# Minibinder variants against a Rathayibacter ANTAR domain-containing protein

The target was an ANTAR domain-containing protein from Rathayibacter.

Target sequence: MATDSLSTLSSSYADEFPVRGAAVSTIGSSFGGETVSASDDVAARLDEIQLDLGEGPCWDAARRRTPVLIDDVRDAAERWPLFAAEVGRLPLDAVYAFPLRVAGLDVGVVDLYSASAGPLPAAVIERIRSRTPGTALRVVAHVLSESGTGASSNAHSRRIIHQATGMILARHGISAEESLLLLRAHAFAQGRPVAEVAEEIVDRRTGFPPPPLEI

Starting binder sequence: SEALRKAREALRELEDLGAEIRRKPRENPGTDDEKFYLELVRLEEELSRLTRAEIRWLERQERAARQ

Here is the predicted structure of the unmutated complex.
């Protein structure tokens, strides 16, 4: 999978819809909480505030599995007082959060913002909703890749995935290719990063499949 | 099993999404729209392939347990 396609993931929303910018993240997913793509520094900061605080429209959209549309951020203080205080320092007046879901998995959120207050027209909301399954596919493909998550762990992630693949191969007597396929398949089925599943296998030295996530 | 039921549901959802993607008209071959369409098709096919592999594995585990 090409990581270059992720750099345009968020900017395509700003290009197609009447919004100033967008960020795509894994907020509210079992894949972890991180920004995957942001169209600009304001969008990135909007996302970081919510990640740091553990509150905001993105968290609510993911939990409720429905869009959370804040037509005027000055109205946000009642629901999210810390978020409202921090976002009030940014050059934005509206925030629109759309959950990303695919195959029964909560994979993240698209967080859109406008420089001026106001609702999105209903037709625009529906067009954004129709785009989110494709965004969710691209997010899942990213989190399932060998180069997965976290800049500091790219080489580590590849090494641990390779080691886990070899342990599956040795225990079950199947090819390296099939072992990697099963590792990725299990990670996707559980909604977990491949590197995390691989670490569990390596740390336990007991093979595959590892225990499922608690839900 | 619950894991197998969930995997089968996930596959049905992916197949439905793939059908929806393939029904949408492609207006401009050789453009960014076509590249975006092809990428979505490829990703759906890959996730479906992974889900089928998980289903086959789970089915083998259940057969082995029952003799």
């Amino acid at each position: 999978m090409a990581t270059d396609s992720l750099s345009t993931l968020s900017s395509s929303y700003a290009d197609e819809f009447p919004v100033r910018g967008a960020a795509v993240s894994t907020i509210g997913s079992s894949f972890g909480g991180e920004t995957v793509s942001a169209s600009d520094d304001v969008a990135a900061r909007l996302d970081e505030i919510q990640l740091d605080l553990g509150e905001g429209p993105c968290w609510d959209a993911a939990r409720r599995r429905t869009p959370v549309l804040i037509d005027d951020v000055r109205d946000a203080a009642e629901r999210w007082p810390l978020f409202a205080a921090e976002v009030g320092r940014l050059p934005l007046d509206a925030v629109y959060a759309f959950p990303l879901r695919v195959a029964g998995l909560d994979v993240g959120v698209v967080d859109l913002y406008s420089a001026s207050a106001g609702p999105l027209p209903a037709a625009v909301i529906e067009r954004i909703r129709s785009r989110t399954p494709g965004t969710a596919l691209r997010v899942v493909a990213h989190v399932l890749s060998e180069s997965g998550t976290g800049a500091s762990s790219n080489a580590h992630s590849r090494r641990i995935i390779h080691q886990a693949t070899g342990m599956i191969l040795a225990r079950h007597g199947i090819s390296a290719e099939e072992s990697l396929l099963l590792l990725r398949a299990h990670a996707f089925a559980q909604g977990r990063p491949v590197a995390e599943v691989a670490e569990e296998i390596v740390d336990r030295r007991t093979g595959f499949p590892p225990p499922p996530l608690e839900i | 099993s619950e894991a197998l039921r969930k995997a089968r549901e996930a596959l049905r959802e992916l197949e439905d999404l793939g059908a929806e993607i393939r029904r949408k008209p492609r207006e401009n071959p050789g453009t960014d729209d076509e590249k975006f369409y092809l990428e979505l098709v490829r990703l759906e096919e890959e996730l479906s392939r992974l889900t089928r592999a998980e289903i086959r594995w789970l089915e083998r585990q259940e057969r082995a347990a029952r003799q």

All structures were computed rather than measured, so every effect on binding is a prediction.

## 1. P25A

P25, in binder helix 1, had no steady contact with the target. Its replacement by alanine was superior by the score and became the parent sequence. A25 also stayed clear of the target, but binder W57 gained contact with target P209, while binder L47 lost target L137. Removing proline may have steadied the helix.

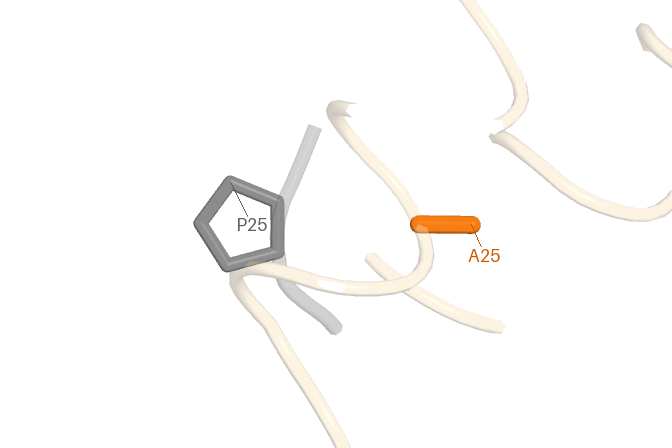
P25A, with the old side chain gray and the new one orange; target residues, blue in close-ups, are too distant to appear. Each close-up shows one of several predicted models, with close polar atoms joined by dashes; the description keeps to bonds found in a majority of the models.

## 2. L47Q

Binder L47, in helix 2, rested against target V140 and F188. Glutamine here was far inferior by the score and was not kept. The variant could not be placed reliably on the target, probably because a polar amide suited this hydrophobic patch poorly.

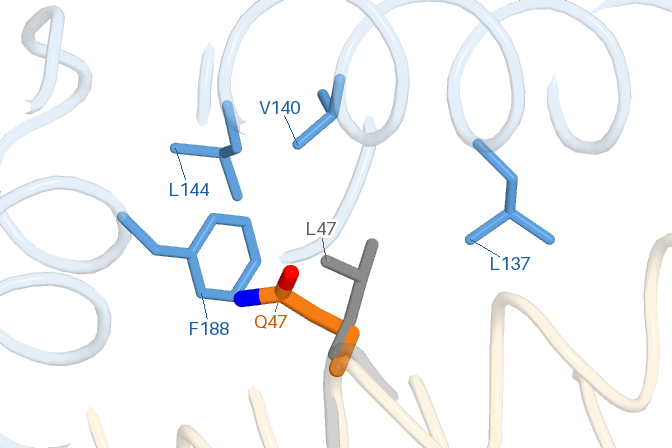
L47Q overlaid on the parent pose, with target L137, V140, L144 and F188.

## 3. A53V

This mutation enlarged A53, a helix 2 residue lying against target L181. By the score, the variant was far inferior to the parent sequence. No dependable complex emerged, suggesting that branched valine was too bulky here or less suited to the helix.

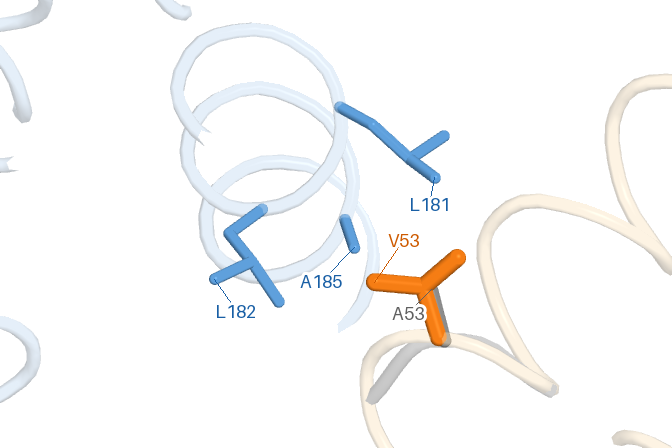
A53V overlaid on the parent pose, near target L181, L182 and A185.

## 4. A10I

In helix 1, A10 touched A103 in a target loop. The isoleucine variant proved far inferior by the score. Its position on the target was uncertain; a small side chain may be needed for the helix to approach this loop.

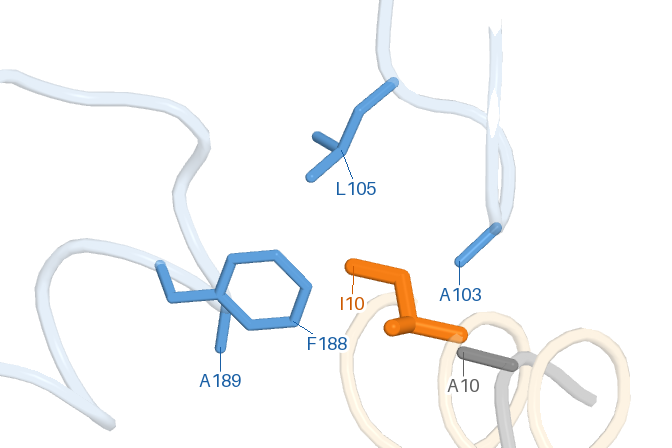
A10I with target A103, L105, F188 and A189.

## 5. E54Q

E54, in helix 2, hydrogen-bonded to target H186 and contacted target A185 and A189. Exchanging its carboxylate for an amide gave a variant far inferior by the score, with no reliable binding mode. Glutamine has nearly the same shape, so the charge or hydrogen-bond acceptors of glutamate probably mattered.

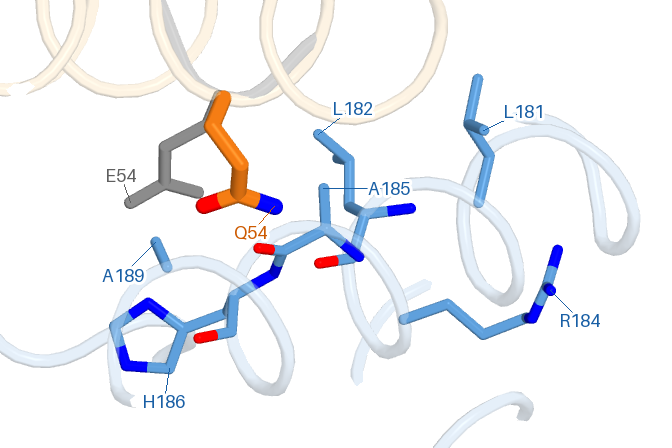
E54Q overlaid on the parent pose, with target residues including A185, H186 and A189.

## 6. F36D

F36, in helix 2, only grazed target R138. Aspartate was far superior by the score and joined P25A in the parent sequence. D36 likewise only brushed that arginine, so direct contacts did not explain the gain. Trading a probably exposed aromatic ring for a negative charge near a positive one may have helped.

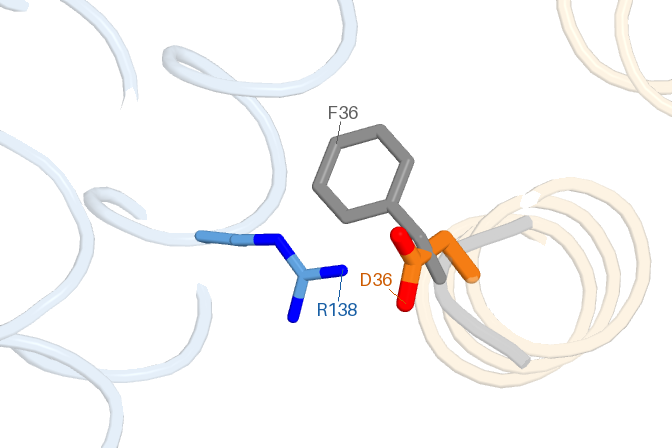
F36D beside target R138.

## 7. I21Y

I21, in helix 1, made marginal contact with target L137. The tyrosine variant was superior by the score and was carried forward. Y21 lay against target L137 and hydrogen-bonded to the backbone of target G134, while binder L17 and E44 lost their contacts with that leucine. Tyrosine's reach and hydroxyl group plausibly outweighed those losses.

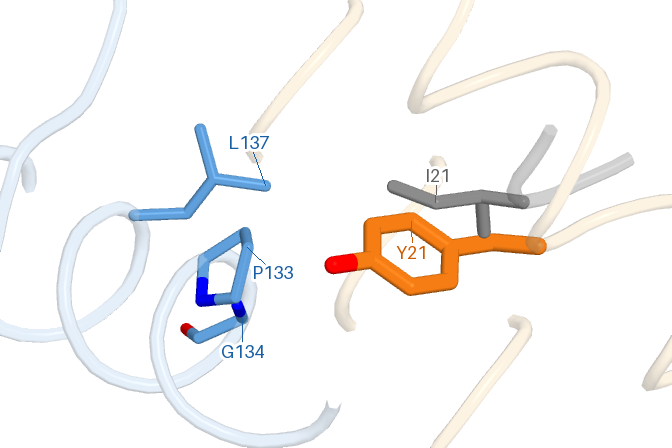
I21Y with target P133, G134 and L137.

## 8. L14Y

Binder L14, in helix 1, sat against target A103 and F188. With tyrosine in its place, the design was far inferior by the score. Modelling gave no trustworthy arrangement of the chains, perhaps because the ring did not fit the space that leucine occupied.

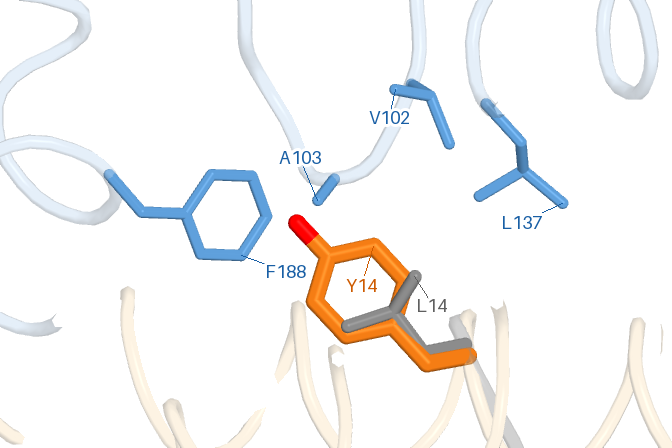
L14Y overlaid on the parent pose, with target V102, A103, L137 and F188.

## 9. R49K

In the parent sequence, R49 of helix 2 scarcely reached target L181. Lysine was about equivalent by the score, and arginine was retained. K49 made fuller contact with that leucine, but this packing apparently added little.

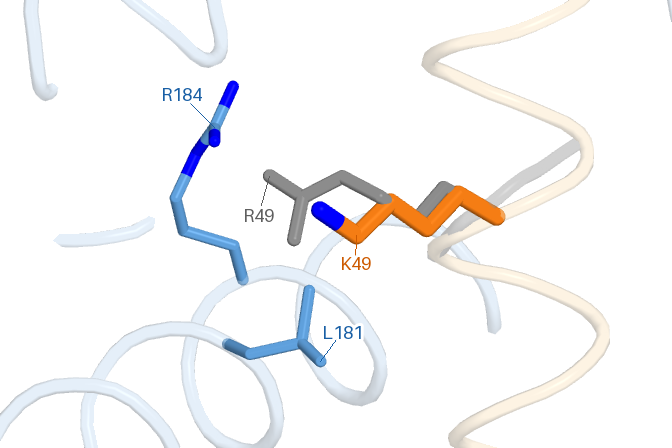
R49K near target L181 and R184.

## 10. L47Q

L47Q was tested again in a parent sequence now carrying F36D/I21Y, where binder L47 still contacted target V140 and F188. Once more it was far inferior by the score and lacked a reliable placement. The intervening mutations apparently could not compensate for polarity at this hydrophobic site.

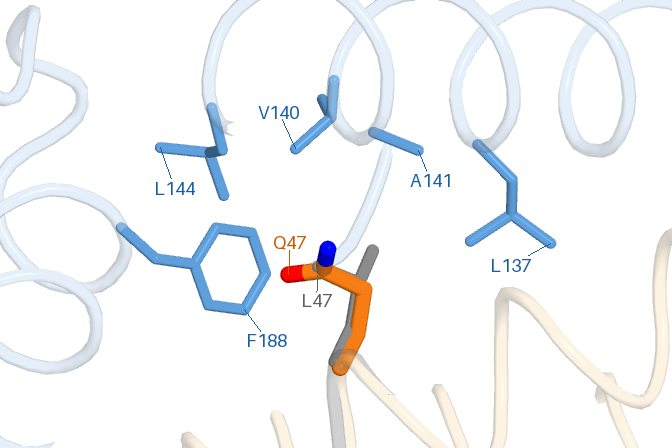
L47Q overlaid on the parent pose, with target L137, V140, A141, L144 and F188.

## 11. E46A

E46, in helix 2, formed a salt bridge with target R184. Shortening it to alanine left the variant far inferior by the score. A46 had no persistent target contact, which pointed to the lost charge pair as the cause.

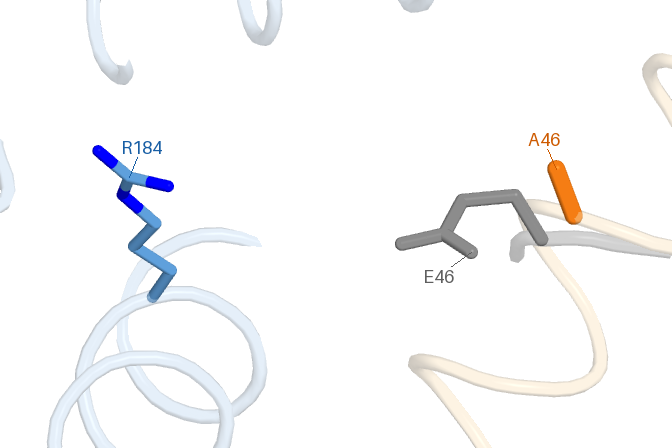
E46A beside target R184.

## 12. R12Q

R12, in helix 1, made no lasting contact with the target. The score put the glutamine variant roughly level with the parent sequence, which stayed unchanged. Q12 did not engage the target either, consistent with a tolerant outward-facing site, although binder L50 lost contact with target L181.

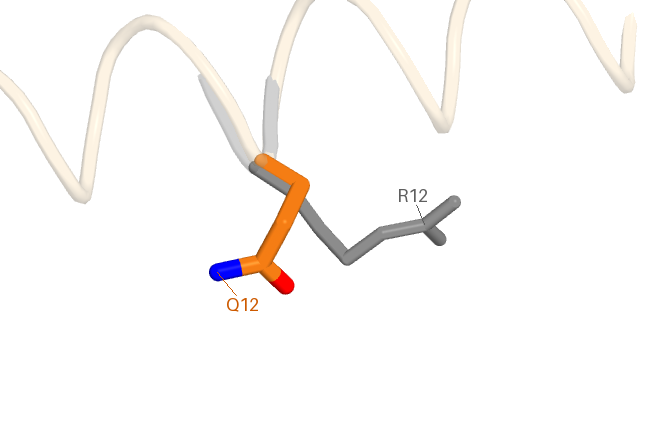
R12Q, with no target residue near enough to draw.

## 13. L14F

Phenylalanine replaced binder L14, the neighbour of target A103 and F188. This variant was far inferior by the score. F14 kept both contacts and added target V102 and L137, so touching more residues did not ensure a better fit. Together with L14Y, the result suggested that an aromatic ring was too large or rigid here.

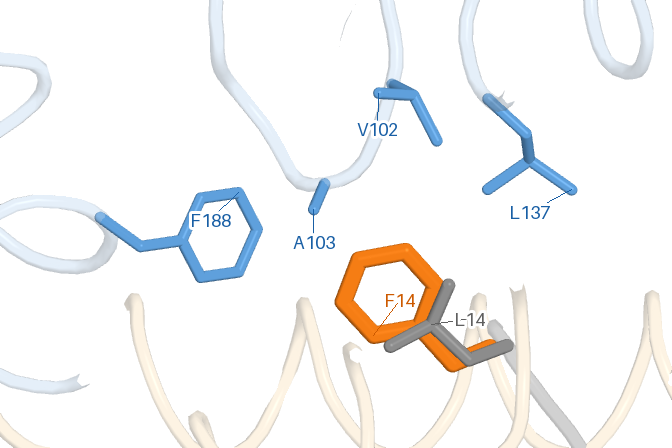
L14F with target V102, A103, L137 and F188.

## 14. L43D

L43, in helix 2, leaned on target R138 and A141. Aspartate was comparable by the score and was not adopted. D43 kept the alanine contact, and both it and binder E39 formed salt bridges with target R138. Binder L47 regained target L137, while binder L50 lost target L181. Charge pairing may have offset the loss of hydrophobic surface.

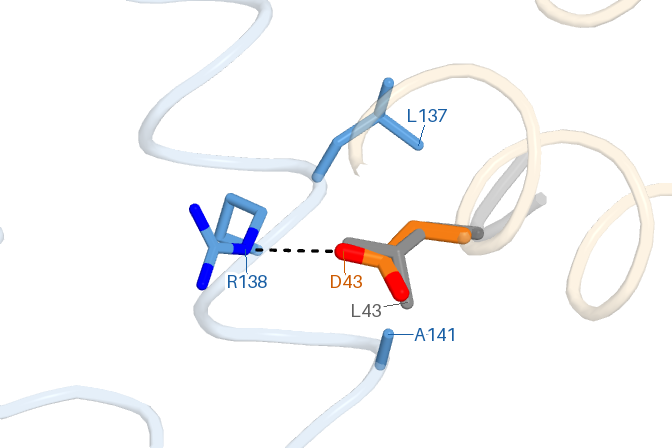
L43D with target L137, R138 and A141.

## 15. L17W

L17, in helix 1, lay against target P133. By the score, tryptophan at this position was far inferior. W17 touched the same proline, so the contacts left the decline unexplained, although the large indole may have been hard to accommodate.

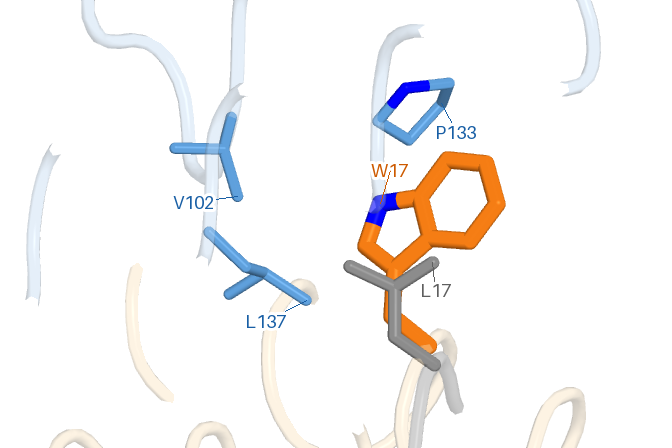
L17W with target V102, P133 and L137.

## 16. W57Y

W57, late in helix 2, spread across target H172, L182, H186, F208 and P209. Tyrosine was about equal by the score, and the parent sequence kept tryptophan. Y57 retained target L182, H186 and P209, suggesting that a smaller aromatic ring covered the important part of this surface.

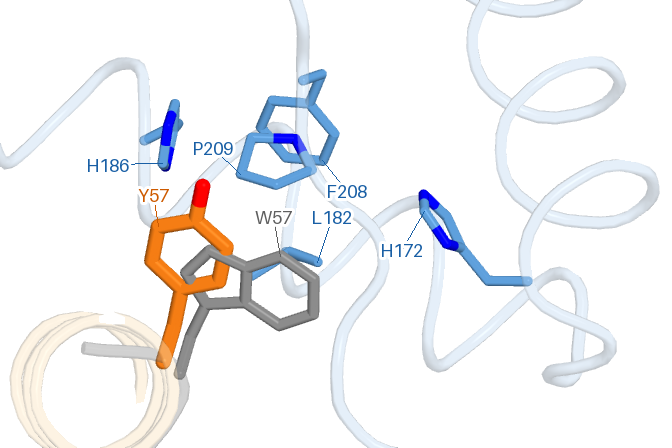
W57Y with target H172, L182, H186, F208 and P209.

## 17. E13W

E13, in helix 1, contacted target V102 and hydrogen-bonded to the backbone of target A103. The tryptophan variant was inferior by the score and was set aside. W13 touched both residues but lacked the hydrogen bond; binder L17 regained target L137, and binder L50 lost target L181. The added packing seemingly did not replace the polar interaction.

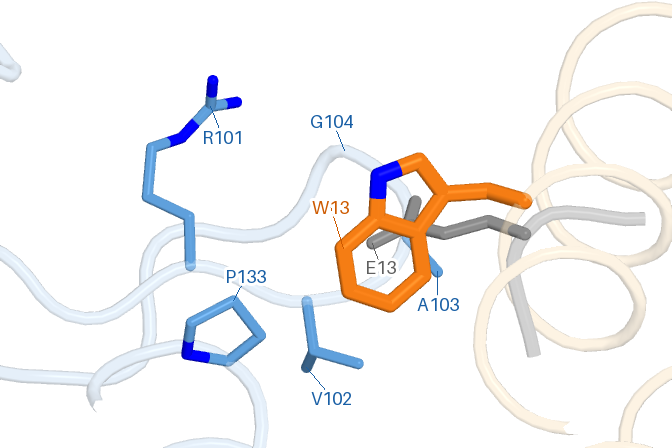
E13W with target R101, V102, A103, G104 and P133.

## 18. E39W

E39, in helix 2, had only glancing contact with target R138. Mutation to tryptophan was far inferior by the score and yielded no convincing complex. So slight a contact hardly explained this, but lost negative charge near the arginine or added bulk may have contributed.

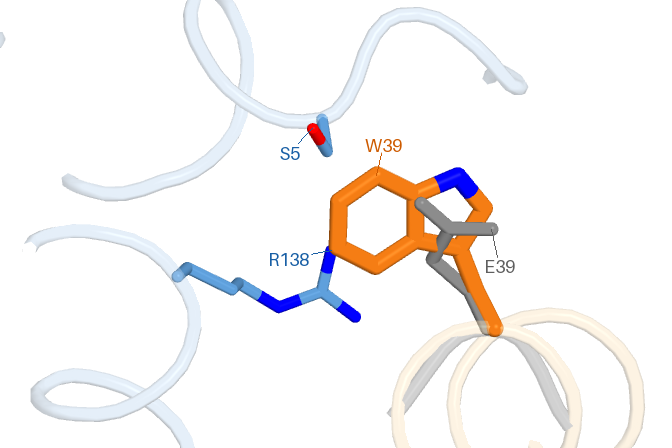
E39W overlaid on the parent pose, with target S5 and R138.

## The best design and what the predictions favored

The best design carried I21Y/P25A/F36D. It was far superior to the starting binder by the score, and its interface was predicted with confidence.

Final binder sequence: SEALRKAREALRELEDLGAEYRRKARENPGTDDEKDYLELVRLEEELSRLTRAEIRWLERQERAARQ

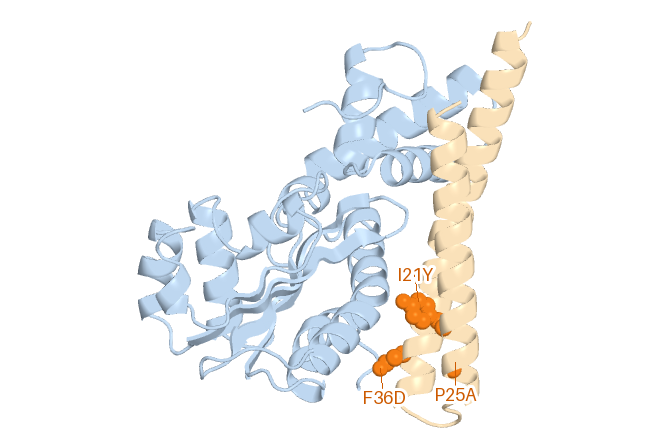
The final complex, with the target pale blue, the binder pale orange and the side chains that differ from the start as orange spheres.

The predictions favored a closely fitted hydrophobic centre, with binder L14, L47 and L50 around target F188, although position 50 was never varied. Leucine was preferred to aromatic residues at binder position 14, to glutamine at 47 and to tryptophan at 17. Alanine was preferred to larger, branched residues at 10 and 53.

Around this centre, the models favored specific polar pairings: binder E46 with target R184, binder E54 with target H186, and binder E13 and Y21 with the target backbone at A103 and G134, respectively. Acidic residues suited the surroundings of target R138, being preferred to the aromatic alternatives at binder positions 36 and 39 and tolerated at 43. Binder position 57 accepted tryptophan or tyrosine, positions 12 and 49 tolerated the mutations tried, and alanine was preferred to proline at 25.

For predicted binding, the changes to avoid were extra bulk at closely packed sites, a polar side chain facing target V140 and F188, and removal of the binder's paired glutamates.